The starting design is a nanobody that lies against helices and a short loop of a bacterial phosphoribosyl-ATP pyrophosphatase, using all three CDRs and a little framework.

Target: MKMTVYEEIFEVIKQRKADFENGTSQENSYTCYLFEKGVDKICKKIGEEATETVIAAKNNDNDELKNEINDLLYHIMVLCANQGLDWSEVEKVLEERNEKIGNLKKFHTVDKNT

Starting nanobody: EVQLVESGGGLVQAGDSLRLSCTASGRSIGPSNVAWFRQAPGKEREFVSVIKRVLGSTDYADSVRGRFSISADSAKNTVYLQMNSLKPEDTAVYYCAVNRSLLLEEPENPGVYQHWGQGTQVTVSS

In silico complex, binder last:
């Protein structure tokens, strides 16, 4: 079974959350550190990475931009796990929107503004 | 841009210990992977140790396994290399390096690291 890289990362995050909750935090894990600090720290990191993403985009630096996007997504996934929200639930929202858009295009005679 | 500053190097005698620090500034290294490499005179840069920050896992070159220990302090944005039972063959310039991938493969390959410190000299006399 092949998972996407995002699914693999989220599974690691969930394992580190379980480690934190069981009192067996990996001492050197930044992920465990984030769960120890809690939602305020995680949200602060999300804001910081979003700002770095904007800066990289405005500098036209695509190498830095892809790194900042991945750092941002990682911290968003940590937030999801912290709140008990599985990553698949987030993906499901987009899957449902795509099904609705696809069905609308299938039955449209002329494409309209979307 | 992240800037890496190594410290803690110096001249010691065989059997002594040293602790190197790698502190990042300008930007948090957060989930980034951090490795130590070293380069002795006349030799190629070689892998010493890595800490994979998302996982919390560590790995070491065989030549230092059991003597060196890598760790991190996330609050201080710092990675440490504790070097025990130092030998003259450990004499080198030690560099810290950062890889921004969340799941790092081939940590011993210096080509996968995007940011490098200036290095700190460790000299071990016999």

Nothing here is measured in the lab: the structures are predicted, and every effect is judged from the modelled interface. Numbering runs sequentially along each chain, not by an antibody scheme.

The binder's R27, in CDR1, forms salt bridges with the target's E49, E68 and D71, and R100, in CDR3, does so with E64, E68 and D71. CDR2 follows the target's N28 to T31, largely through backbone hydrogen bonds. The binder's P31 rests on target Y30, Y74 and H75, while its L102 and L103 cover target I9.

The first step, R53K/V54I in CDR2, sends computed binding up. Lysine gives up arginine's hydrogen bond to the target's N28 backbone but keeps the contacts with Y30, and isoleucine, like valine, lies against target Y74. In CDR3, L102 now reaches target N70, and L103 reaches V5 and E8. That closer fit may be the gain, though neither substitution can be credited alone. The pair becomes the working design.

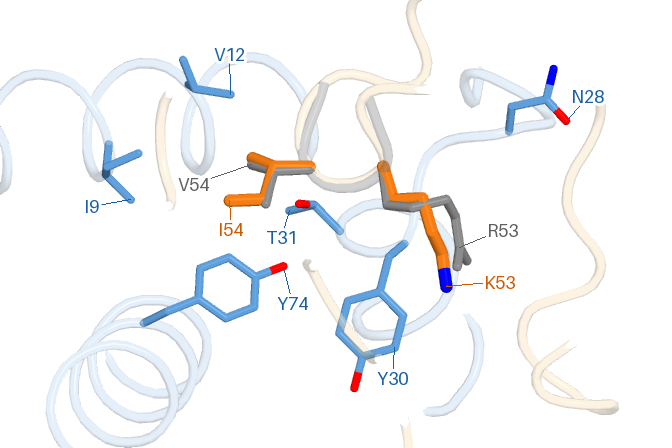
R53K/V54I beside target I9, V12, N28, Y30, T31 and Y74, with old side chains gray, new ones orange and target residues blue. These views use one predicted model apiece and draw its polar contacts as dashes; the text follows the consensus of the predictions, so the two can differ.

With L55V, also in CDR2, computed binding rises again. Leucine leaned on target V12, with its backbone hydrogen bonded to R16, whereas valine only grazes them. Losing contacts helps here, perhaps because the loop sits more comfortably, and valine is kept.

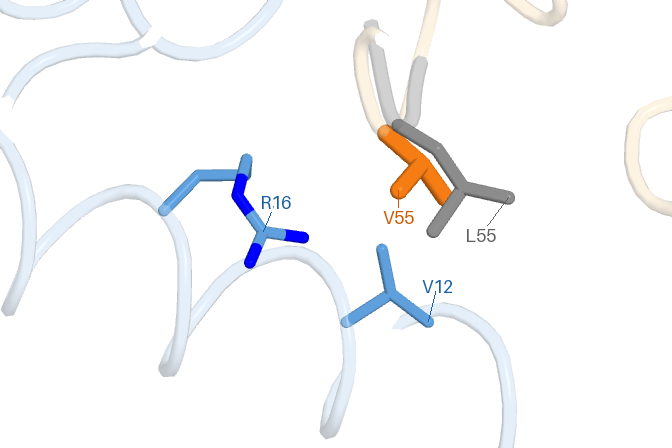
L55V with target V12 and R16.

K53Q/V55Y takes computed binding down. Glutamine no longer rests on target Y30, tyrosine restores the V12 contact and the bond to R16, and the binder's L102 leaves target Y74. Either substitution could be responsible, and neither is kept.

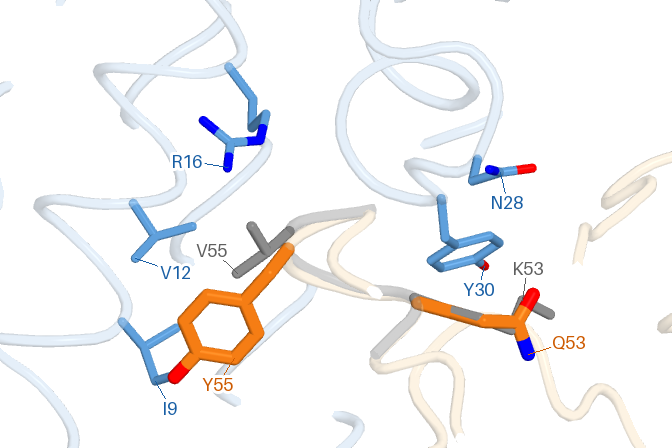
K53Q/V55Y with target I9, V12, R16, N28 and Y30.

Next comes I54N/R100K, and computed binding drops sharply. The model cannot place this nanobody with confidence, so there are no new contacts to read. Asparagine puts a polar group where isoleucine met target Y74, and lysine lacks the broad guanidinium that bridged E64, E68 and D71. Either loss could be costly.

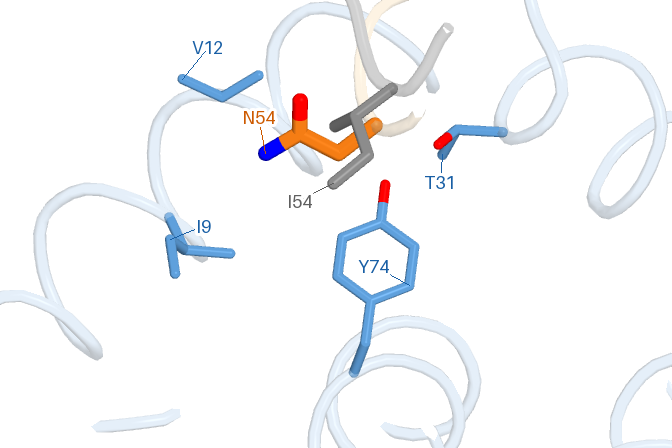
I54N with target I9, V12, T31 and Y74.

P31E, in CDR1, also brings a large fall in computed binding. Glutamate still touches target Y30 and Y74, but its negative charge lands near E49 and D71. Repulsion from this acidic patch is the likely cause, possibly compounded by losing proline's rigidity.

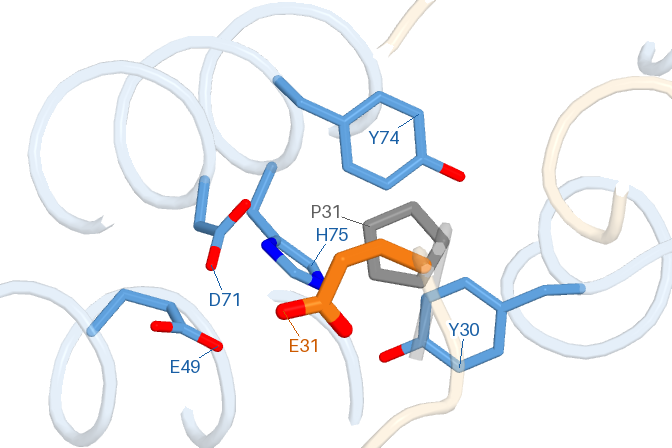
P31E with target Y30, E49, D71, Y74 and H75.

Under I51S/V55E, computed binding goes a long way down. Serine hardly reaches target N28, which isoleucine lay against, and glutamate makes little contact. The binder's K53 finds a salt bridge to target D71 but leaves the Y30 side chain, while I54 loses its backbone bond to S29, suggesting that CDR2 has shifted.

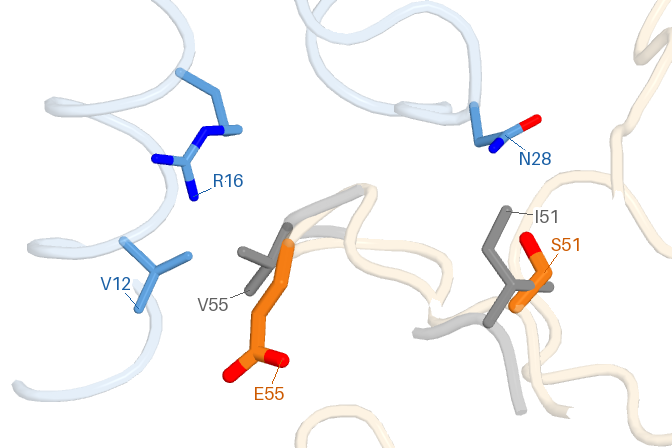
I51S/V55E with target V12, R16 and N28.

K53G/V55S moves computed binding up and becomes the working design. Glycine retains the main-chain hydrogen bond to target Y30, and serine, like valine, only skims the surface. The binder's P31 loses target H75 and L102 loses Y74, so the contacts do not explain the gain. Smaller residues may let CDR2 settle with less strain.

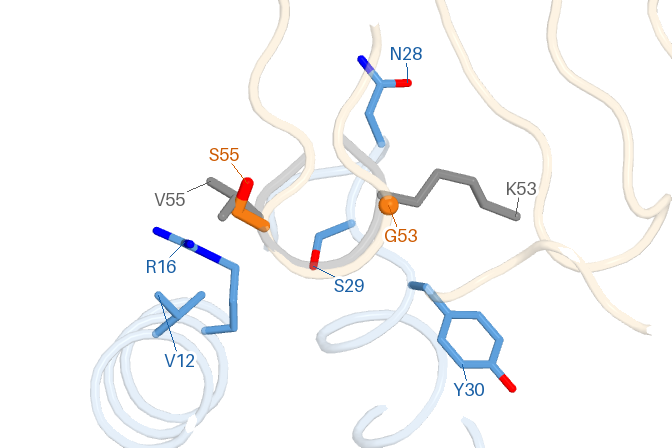
K53G/V55S with target V12, R16, N28, S29 and Y30.

S28A, in CDR1, leaves computed binding about level. Serine only brushed target Y30 and K45, and alanine brushes K45, so the hydroxyl seems to contribute little. The working design keeps serine.

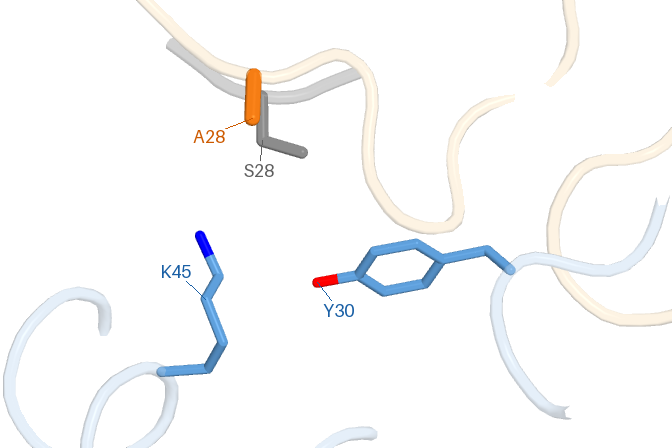
S28A with target Y30 and K45.

Computed binding goes down with S55K. The long side chain reaches target V12 and the backbone bonds to R16 again, the same arrangement that leucine and tyrosine had. Engaging this edge of the site appears to cost more than it returns.

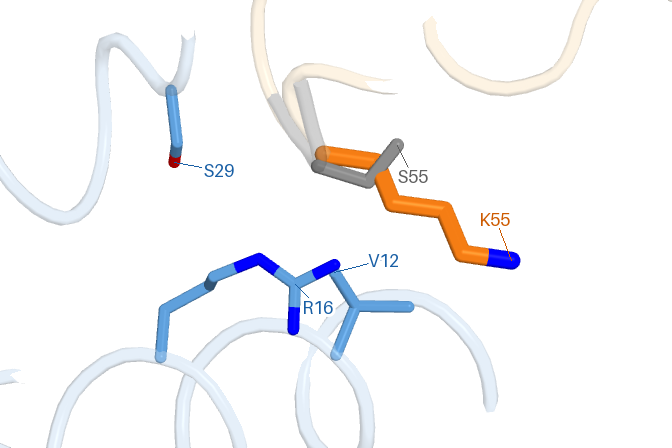
S55K with target V12, R16 and S29.

I54T/R100V lowers computed binding steeply, and again no reliable pose emerges. Threonine keeps isoleucine's branching but is smaller and polar, and valine cannot form salt bridges with the target's acidic helix. Both steps that alter binder R100 also alter I54, so the two effects remain entangled.

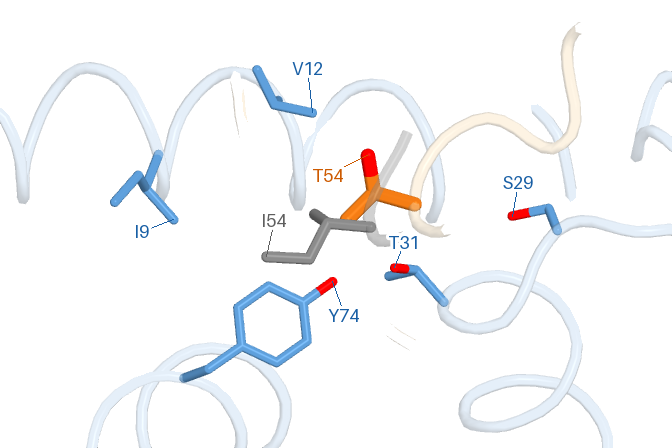
I54T with target I9, V12, S29, T31 and Y74.

A single CDR2 substitution, G56S, sends computed binding far down. Where glycine scarcely met the target, serine hydrogen bonds to Q26 and presses on N28 and S29. Meanwhile the backbone bonds from binder G53 to target Y30 and from I54 to S29 disappear. A side chain here probably pushes the two loops out of register.

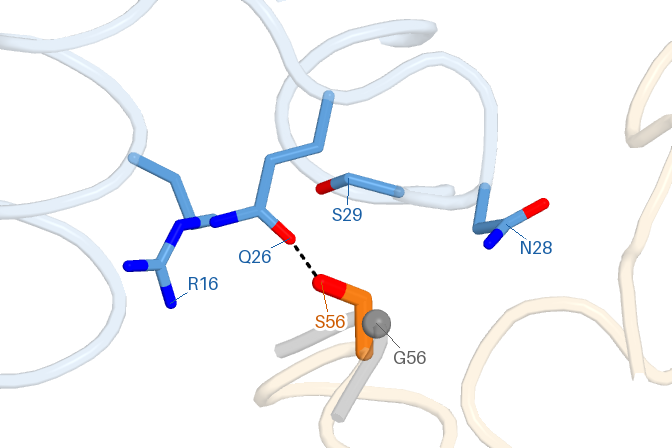
G56S with target R16, Q26, N28 and S29.

For I54F/S55R, the fall in computed binding is again large. Phenylalanine spreads over target I9, V12 and I13 as well as Y74, but CDR3 loses its contacts with N70 and V5. Arginine revives the V12 and R16 contacts and brings positive charge close to R16. Crowding, repulsion or both could outweigh the added hydrophobic contact.

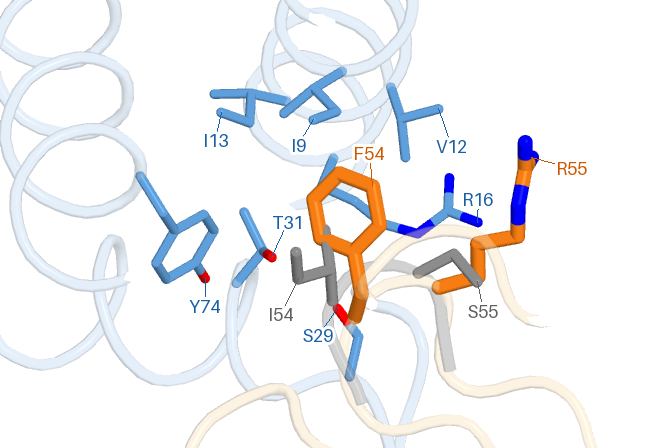
I54F/S55R with target I9, V12, I13, R16, S29, T31 and Y74.

P31F/L102M reduces computed binding. Phenylalanine adds target D71 and H75 to proline's contacts, and methionine adds Y74 to leucine's. These gains do not account for the decline, which might reflect the greater flexibility of the new residues.

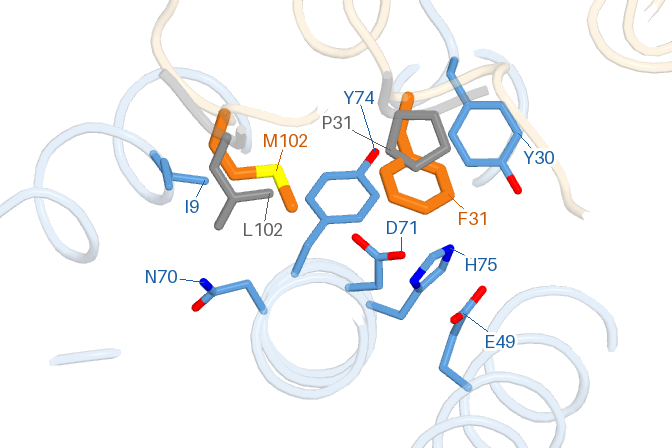
P31F/L102M with target I9, Y30, E49, N70, D71, Y74 and H75.

The step to I51Q/I54L turns computed binding down too. Glutamine stays against target N28 and adds a hydrogen bond to its backbone, while leucine keeps isoleucine's contacts and picks up V12. No obvious loss explains the result, though β-branched residues may hold CDR2 in better shape.

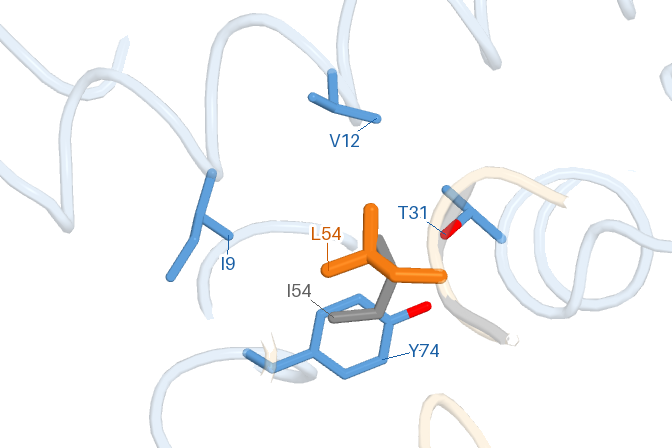
I54L with target I9, V12, T31 and Y74.

S55T adds just a methyl group, and computed binding declines. The backbone bond to target R16 returns, and the binder's L103 slips off V5 as L102 regains Y74. Valine is similar in size and did not make that bond in the earlier working design, so loop placement may matter more than bulk alone.

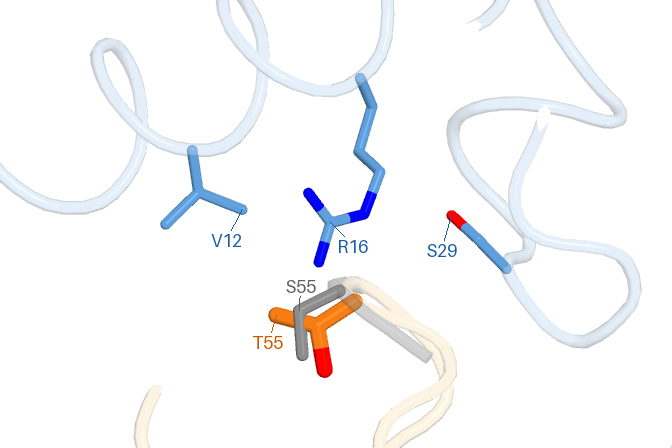
S55T with target V12, R16 and S29.

With G56T/L102H, computed binding plunges. Threonine bonds to target Q26 as serine did, and CDR2 now loses its backbone bonds to S29, Y30 and T31. Histidine keeps target I9 but lets go of N70. The resemblance to G56S points to position 56, although histidine may contribute.

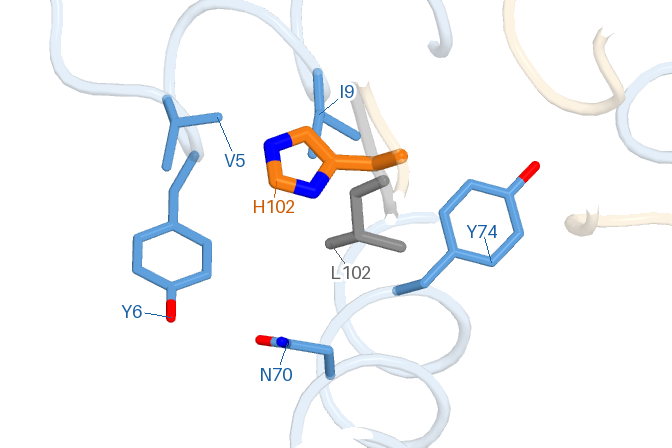
L102H with target V5, Y6, I9, N70 and Y74.

P31S/I51P pulls computed binding down heavily. Serine still meets target Y30 and Y74, and proline still meets N28. The binder's framework I70 gains a backbone bond to N28, and L103 loses V5. Such modest changes explain little, but removing one proline and introducing another could alter the backbone preferences of both loops.

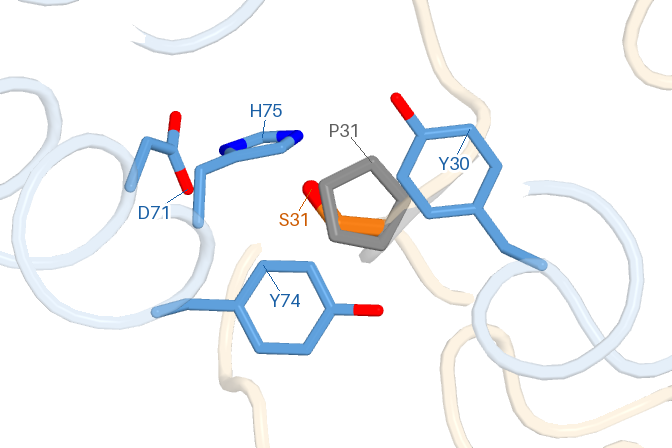
P31S with target Y30, D71, Y74 and H75.

After L102E, computed binding is lower. Glutamate remains on target I9 but loses N70 and puts negative charge near D71. As at binder position 31, an acid appears ill suited to the rim of the acidic patch, and leucine stays.

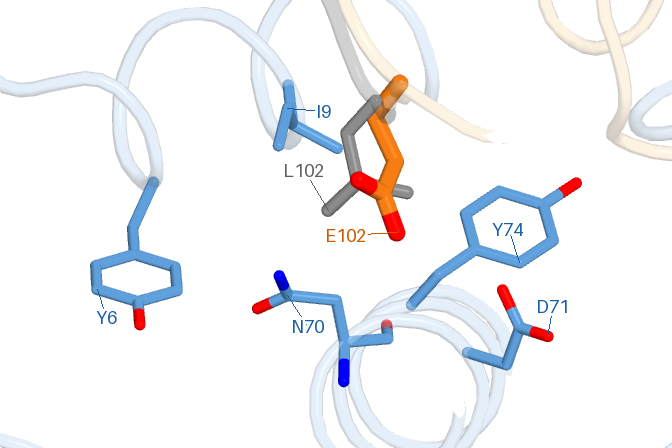
L102E with target Y6, I9, N70, D71 and Y74.

The best design overall is the one reached with K53G/V55S. It differs from the start by R53G/V54I/L55S, its computed binding is far higher, and its interface is predicted with confidence.

Final nanobody: EVQLVESGGGLVQAGDSLRLSCTASGRSIGPSNVAWFRQAPGKEREFVSVIKGISGSTDYADSVRGRFSISADSAKNTVYLQMNSLKPEDTAVYYCAVNRSLLLEEPENPGVYQHWGQGTQVTVSS

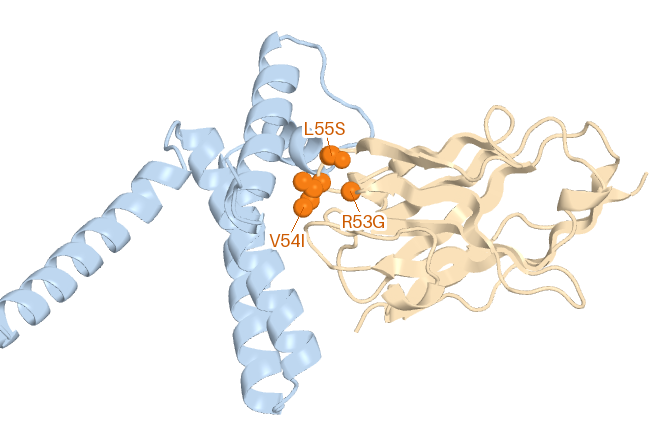
The whole final complex, with the target pale blue, the binder pale orange and side chains that differ from the start as orange spheres.

The predictions favor a binder that meets the target's acidic E49, E64, E68 and D71 with arginines at 27 and 100, although R27 is never varied and R100 never alone. They favor proline at 31 against target Y30 and Y74, and leucines at 102 and 103 over the helix bearing V5 and I9, with L103 also unvaried. CDR2 does best when its backbone pairs with target S29 to T31, with isoleucines at 51 and 54, glycines at 53 and 56, and a small serine at 55 that stays largely clear of V12 and R16. The things to avoid are acids at 31 or 102, a side chain at 56, bulk or threonine at 55, and extra contacts bought at the expense of that backbone pairing.